# Mutating a minibinder against Endopeptidase La

The target is Endopeptidase La from a Gammaproteobacteria bacterium, possibly a single domain of it.

Target sequence: MKAIQKELGEMEDGSNELDELQQKIEEVGMSKEAREKADAELKKLRMMSPMSAEATVVRNYIDWLVQVPWKKRSVYRKTYVKQKKYWKQITMAL

Starting binder: MSKSKKKKKIVEKLIAKLFKLQAKNFAALIKLAAKDGLSSSTFKKIGKLFKSSFFDIIKKVLKENQ

This is the structural model for those sequences.
Amino acid sequence: MKAIQKELGEMEDGSNELDELQQKIEEVGMSKEAREKADAELKKLRMMSPMSAEATVVRNYIDWLVQVPWKKRSVYRKTYVKQKKYWKQITMAL
Amino acid sequence: MSKSKKKKKIVEKLIAKLFKLQAKNFAALIKLAAKDGLSSSTFKKIGKLFKSSFFDIIKKVLKENQ
């Protein structure tokens, strides 16, 4: 148990969270395009107040990117077209 | 315009702006993930996160503008 590391991690509250996100981005094996997008969004997030509503939007996007299982290739490529249309309709309803 | 009505309008405009940004980000994610063949279960998982994020945005904006 590393209580000292926990205490040190809390000294830079926003910086610690962002370093964890950066590590996740490196570990999940994103496509090149997705990695470039995640890096750009993380740079924006570092410049924002971590408590702001706008930062929440940016952070949510990075979280979504890291949760996609990039290493599993789907056999449902035709399903992608149906899913895109479905989510586009939900987005328009908002 | 009263102070209360002015503040309500500012909050509503900010929420609308952030909802549009969140929807734009979701569409961009779908494009990126689709090139790698996104599974149906992954679509459902991310869709739930997308829906719940709107409530997070509302709560944050209201808290900041109390």

Every structure and binding outcome here is predicted, and none is measured.

## Step 1. Positions 34 and 64

The binder's alanine 34 changes to proline and its glutamate 64 to tyrosine. Ala34, in helix 1, touches target Tyr80; Glu64, in helix 2, touches target Ser52 and hydrogen-bonds to the Ala53 backbone. The binder is now predicted to bind less readily, so the start remains the incumbent, the best design so far.

Pro34 meets target Val68 and Trp70, and Tyr64 meets Met51. Binder Lys35 loses its salt bridge to target Glu33, perhaps because proline distorts the helix.

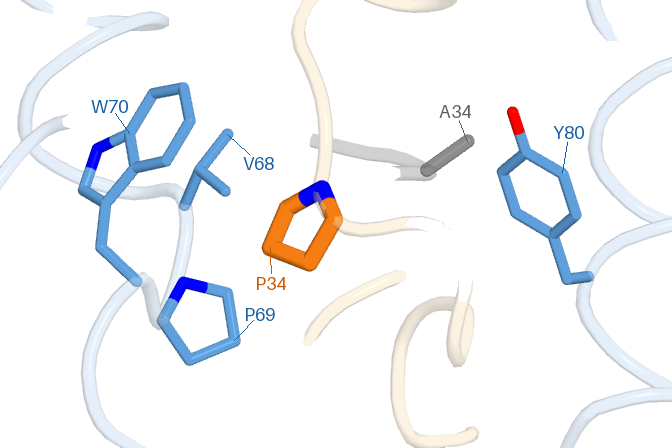
Alanine 34 (gray) to proline (orange), with target Val68, Trp70 and Tyr80 (blue). These views use one predicted model apiece and draw its polar contacts as dashes; a bond that most other predictions lack is treated as absent in the text.

## Step 2. Position 36

Aspartate 36, which ends helix 1 against target Trp70, changes to asparagine. Should this mutation be made, predicted recognition improves, giving a new incumbent.

Asn36 keeps that contact and adds a backbone hydrogen bond with target Arg73. Since the two side chains are similar in size, removing the negative charge may be what helps.

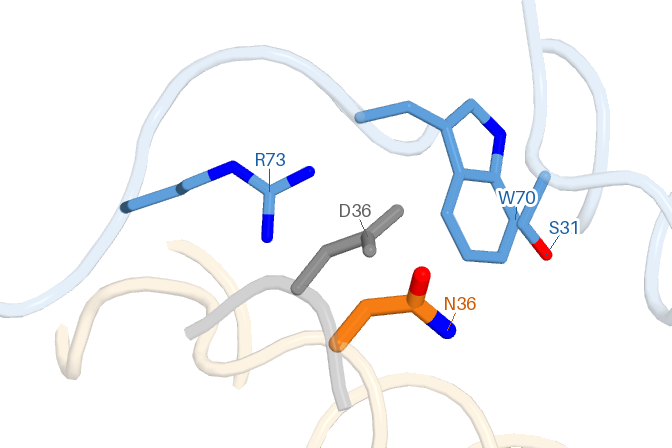
Aspartate 36 to asparagine, with target Ser31, Trp70 and Arg73.

## Step 3. Positions 38, 49 and 64

Leucine 38 changes to glutamate, leucine 49 to phenylalanine and glutamate 64 to glycine. Leu38, in the loop, touches target Trp70; Leu49 touches Trp64 and Gln67; Glu64 touches Ser52 and Ala53. If these are introduced, modelled binding weakens, and the incumbent stands.

Glu38 hydrogen-bonds to the target's Lys71 backbone and Phe49 keeps leucine's partners. Gly64 has no lasting contact and may loosen helix 2.

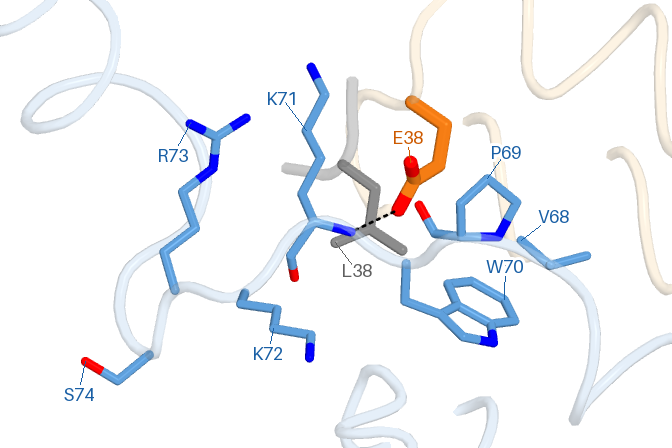
Leucine 38 to glutamate, with target Val68 through Ser74.

## Step 4. Positions 22 and 60

Glutamine 22, against target Trp64, changes to histidine, and lysine 60, against target Ala53 and Thr56, to asparagine. This form is predicted to grip about as tightly and is not adopted.

His22 still meets Trp64, while Asn60 only grazes Thr56. Binder Glu64 loses its contacts, but new packing on target Leu94 and Asn60 may compensate.

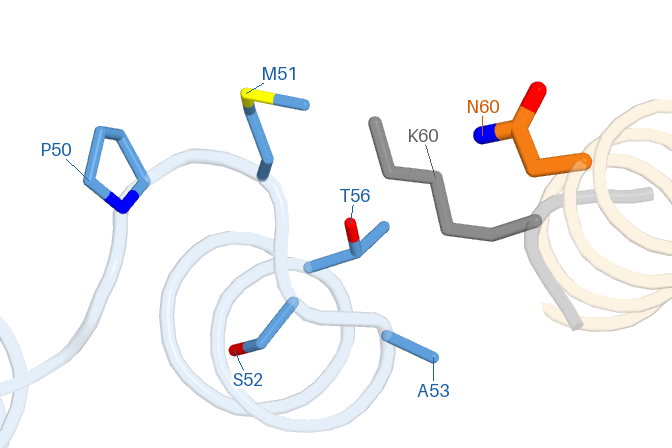
Lysine 60 to asparagine, with target Ser52, Ala53 and Thr56.

## Step 5. Positions 32 and 46

Leucine 32 changes to methionine and isoleucine 46 to leucine. Leu32, in helix 1, lies against target Glu33, Ala34 and Lys37; Ile46, in helix 2, touches Val68. The binder is now expected to bind more readily, and both mutations are kept.

Met32 retains the first two partners, and Leu46 reaches target Trp64. Flexible methionine may fit better, or leucine may stabilize the helix; their effects cannot be separated.

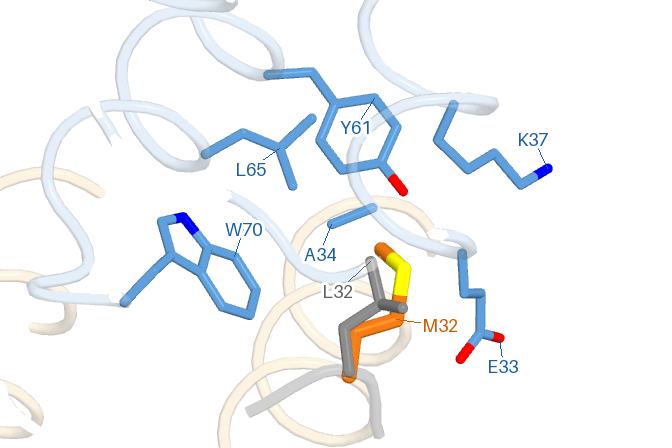
Leucine 32 to methionine, with target Glu33, Ala34 and Lys37.

## Step 6. Position 56

Aspartate 56, in helix 2 with no consistent target partner, changes to lysine. Should this mutation be made, predicted recognition deteriorates, so aspartate stays.

Lys56 has no partner either, and the contacts offer no clear explanation. Adding positive charge to a lysine-rich binder may be unfavorable.

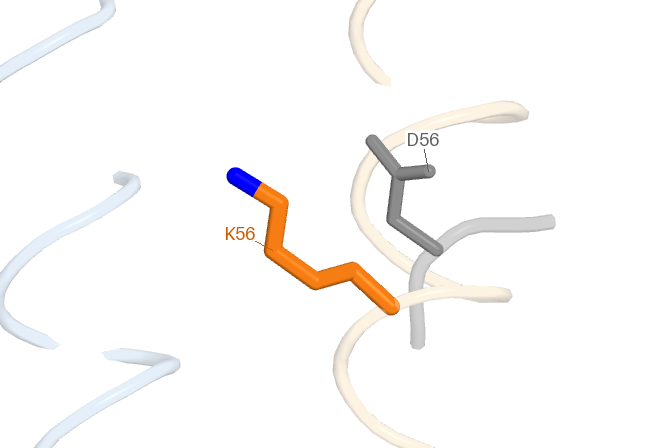
Aspartate 56 to lysine, with no target residue close enough to draw.

## Step 7. Positions 28 and 61

Alanine 28, which grazes target Tyr61, changes to proline, and valine 61, against target Ala53, to alanine. If these are introduced, computed binding weakens greatly, and both are discarded.

No reliable bound structure emerges. Proline lacks a backbone amide hydrogen and plausibly disrupts helix 1, though shrinking Val61 may contribute.

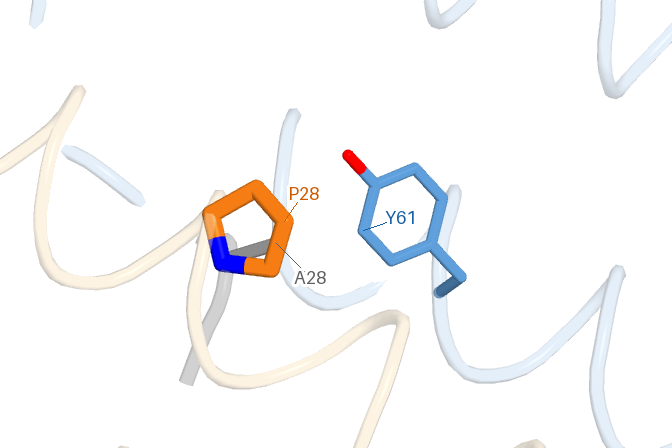
Alanine 28 to proline, with target Tyr61.

## Step 8. Positions 22, 30 and 36

Glutamine 22 changes to threonine, isoleucine 30 to arginine and asparagine 36 to aspartate. On the target, Gln22 touches Trp64, Ile30 brushes Trp87, and Asn36 hydrogen-bonds to the Trp70 backbone. This form is predicted to grip far less tightly and is dropped.

The binder shifts. Thr22 only grazes target Val57, Arg30 finds no stable partner, and Asp36 forms a salt bridge with target Arg73. Step 2 suggests that aspartate explains part of the loss despite that bridge.

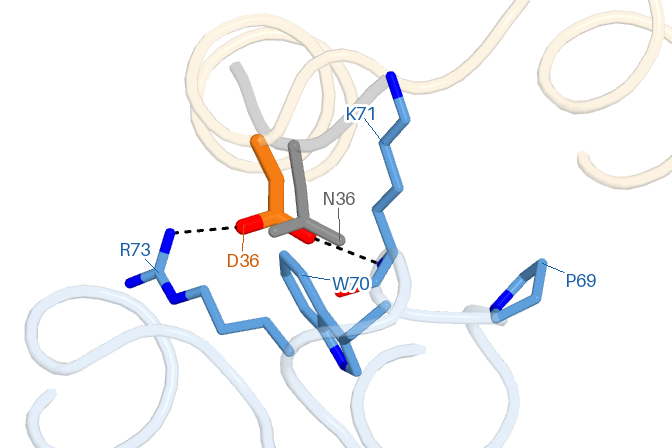
Asparagine 36 to aspartate, with target Trp70 and Arg73.

## Step 9. Position 36

Asparagine 36, packed against and hydrogen-bonded to target Trp70, changes to glycine. The binder is expected to bind much as before, and asparagine stays.

Gly36 merely brushes target Arg73 and Ser74. Asparagine's contacts thus seem dispensable, supporting the idea that avoiding aspartate is what counts.

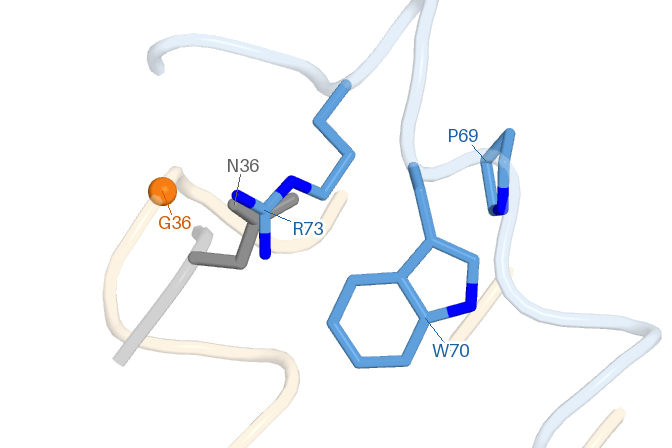
Asparagine 36 to glycine, with target Pro69, Trp70 and Arg73.

## Step 10. Position 50

Phenylalanine 50, in helix 2 against target Trp64, changes to lysine. Should this mutation be made, modelled recognition deteriorates, and the incumbent stands.

Lys50 still reaches Trp64, but a flexible, charged chain is probably a poor substitute for an aromatic ring on this hydrophobic surface.

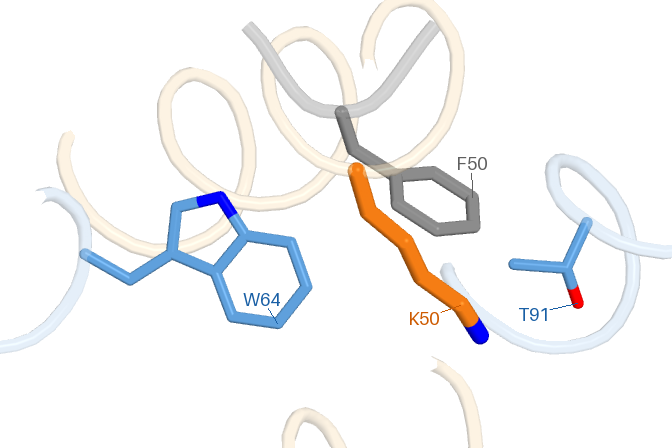
Phenylalanine 50 to lysine, with target Trp64 and Thr91.

## Step 11. Positions 17, 38 and 43

Lysine 17 changes to glutamate, leucine 38 to phenylalanine and phenylalanine 43 to isoleucine. Lys17 has no regular partner; Leu38 skims target Ser74, Thr79 and Gln83; Phe43 rests on Gln83 and Tyr86. If these are introduced, predicted binding weakens sharply, and none is kept.

Glu17 stays free, Phe38 lies along target Val68, Pro69, Trp70 and Arg73, and Ile43 meets Ile90. Losing the ring at 43 may outweigh the added packing, though no mutation is isolated.

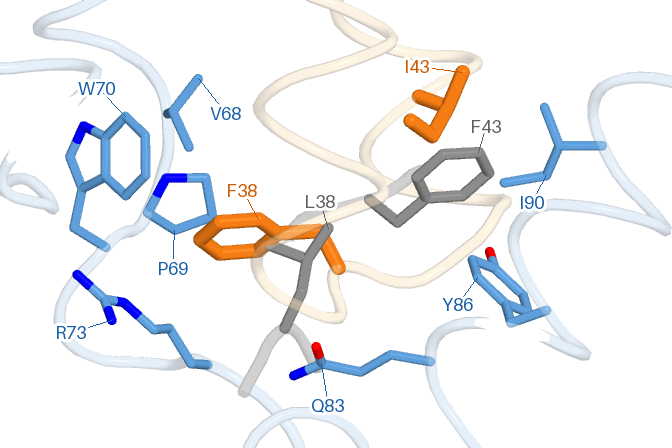
Leucine 38 to phenylalanine and phenylalanine 43 to isoleucine, with target Trp70, Gln83, Tyr86 and Ile90.

## Step 12. Positions 14, 38 and 40

Leucine 14 changes to glutamine, leucine 38 to alanine and serine 40 to aspartate. Leu14 has no lasting contact, Leu38 skims target Ser74, Thr79 and Gln83, and Ser40 grazes Gln83. The binder is now predicted to bind more readily and becomes the incumbent.

The new residues touch the target only lightly, but binder Gly37 regains a backbone hydrogen bond with target Ser74. Shedding underused leucines may help, as may aspartate, which often stabilizes the start of a helix.

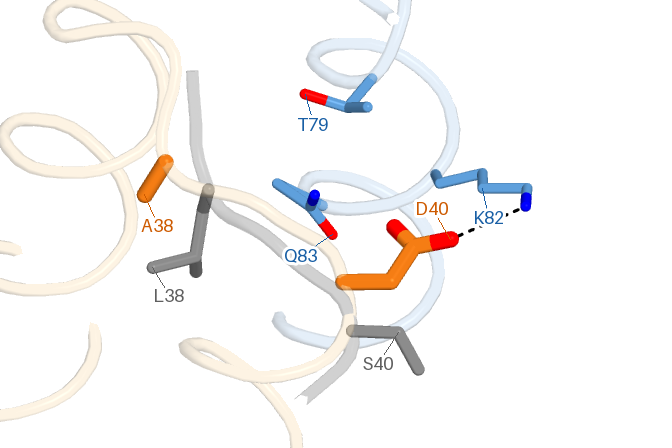
Leucine 38 to alanine and serine 40 to aspartate, with target Thr79, Lys82 and Gln83.

## Step 13. Positions 35 and 50

Lysine 35, salt-bridged to target Glu33, changes to tyrosine, and phenylalanine 50, against target Trp64 and Leu94, to tryptophan. This form is computed to grip far less tightly and is rejected.

Trp50 additionally reaches target Ile90 and Thr91, while Tyr35 holds no partner. The lost bridge, tryptophan's bulk or both could be responsible.

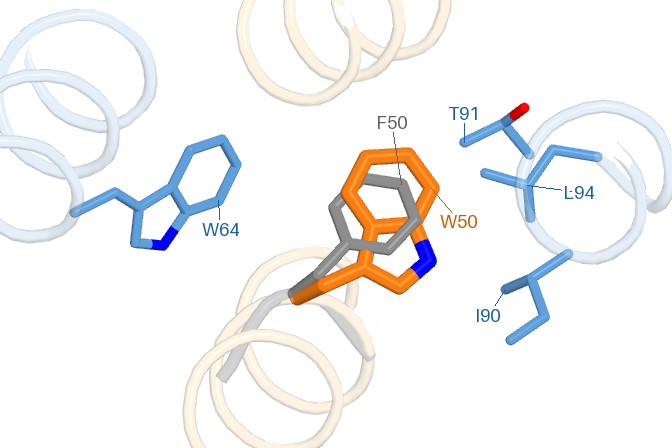
Phenylalanine 50 to tryptophan, with target Trp64, Ile90, Thr91 and Leu94.

## Step 14. Positions 32, 34 and 50

Methionine 32 and alanine 34 both change to isoleucine, and phenylalanine 50 to lysine. Their target partners are, respectively, Glu33, Ala34 and Lys37; Tyr80; and Trp64 and Leu94. Should these mutations be made, predicted recognition deteriorates severely, and the incumbent stands.

Ile32 moves to target Trp70, Ile34 adds Gln83 and Lys84, and Lys50 scarcely reaches phenylalanine's partners. Lys50 is unfavorable alone, and the β-branched isoleucines may also strain helix 1.

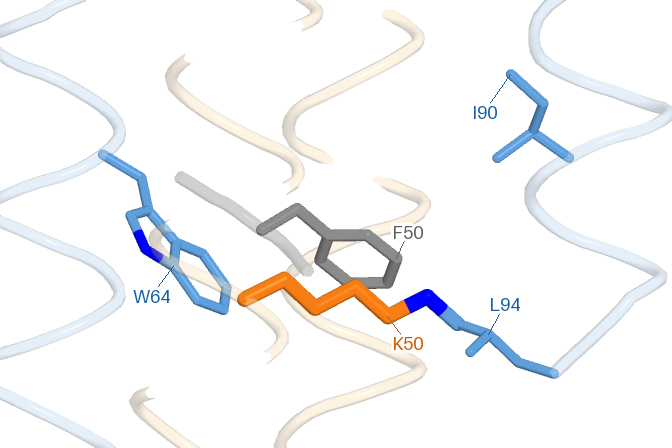
Phenylalanine 50 to lysine, with target Trp64, Ile90 and Leu94.

## Step 15. Position 38

Alanine 38, which brushes target Ser74, changes to histidine. If this is introduced, modelled binding stays about the same, and alanine remains.

His38 lies against target Val68, Pro69 and Trp70 and hydrogen-bonds to the backbones of Pro69 and Lys72. These bonds may only repay the cost of displacing water.

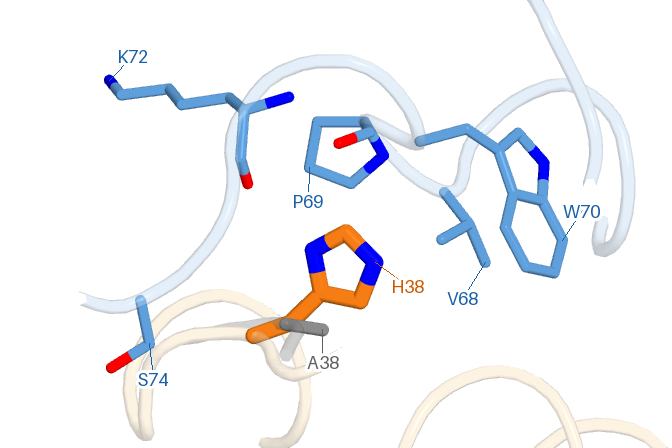
Alanine 38 to histidine, with target Val68, Pro69, Trp70 and Lys72.

## Step 16. Positions 17 and 35

Lysine 17, without a stable partner, and lysine 35, paired with target Glu33, both change to arginine. This form is expected to grip about as tightly, and the lysines stay.

Arg35 preserves the salt bridge, and Arg17 adds one with target Glu54, perhaps too exposed to contribute much.

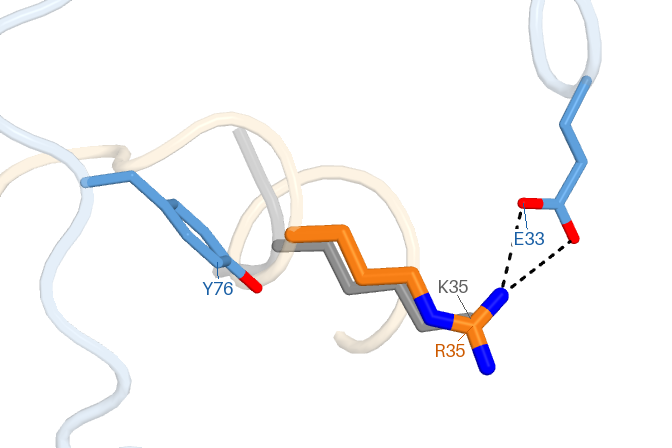
Lysine 35 to arginine, with target Glu33 and Tyr76.

## Step 17. Positions 25 and 35

Asparagine 25, against target Tyr61, changes to leucine, and lysine 35, paired with target Glu33, to histidine. The binder is now predicted to bind far less readily, and neither is kept.

Leu25 adds contact with target Glu41, while His35 hardly reaches Glu33. Mostly neutral histidine probably cannot replace lysine's charge, and leucine may sit poorly beside a carboxylate.

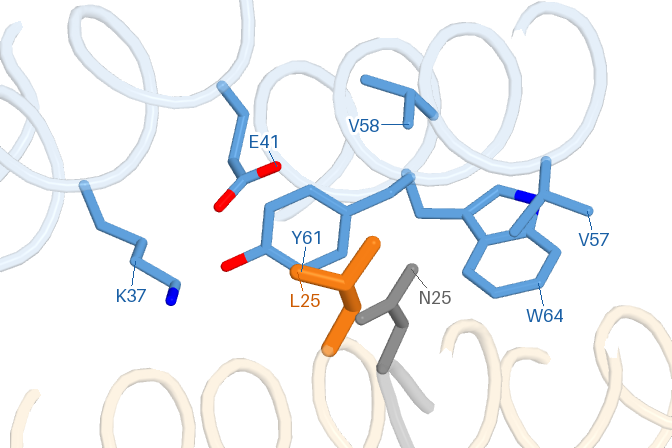
Asparagine 25 to leucine, with target Glu41 and Tyr61.

## Step 18. Positions 25 and 32

Asparagine 25, against target Tyr61, changes to histidine, and methionine 32, against target Glu33, Ala34 and Lys37, to isoleucine. Should both be made, computed recognition deteriorates greatly, and the incumbent stands.

His25 adds target Val58, and Ile32 trades Glu33 for Trp70. Helix 1 loses its packing on target Tyr80, Trp87 and Leu94, suggesting that the new shapes seat it less well.

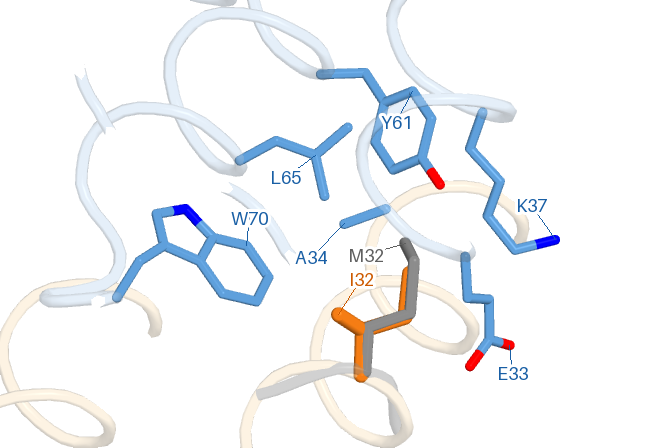
Methionine 32 to isoleucine, with the old binder overlaid on the new pose beside target Glu33, Lys37 and Trp70.

## What the target wants

The best design comes from step 12 and is predicted to bind far better than the start. It carries Gln14, Met32, Asn36, Ala38, Asp40 and Leu46.

Final binder: MSKSKKKKKIVEKQIAKLFKLQAKNFAALIKMAAKNGASDSTFKKLGKLFKSSFFDIIKKVLKENQ

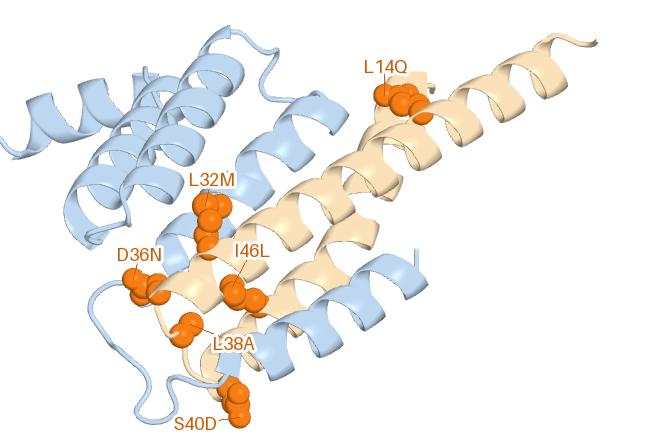
The final complex, with the target pale blue, the binder pale orange and mutated side chains as orange spheres.

The predictions favor a hydrophobic face across both binder helices. Phe26, Leu29, Leu49 and Phe50 gather around target Trp64, while Leu18, Leu21 and Ile57 cover target Val57. Of these, only position 50 is tested alone, and it prefers phenylalanine to lysine.

Around that face, favored binders have lysine or arginine at 35 to pair with target Glu33, and neutral asparagine or glycine at 36. On evidence from combined mutations, they also keep Asn25 against target Tyr61, Phe43 against target Gln83, and Met32 together with Leu46. Alanine suffices at 38.

The predictions disfavor aspartate at 36 and lysine at 56, along with combinations that put proline in helix 1, isoleucine at 32 or an uncharged residue at 35. Extra contacts alone do not reliably improve predicted binding.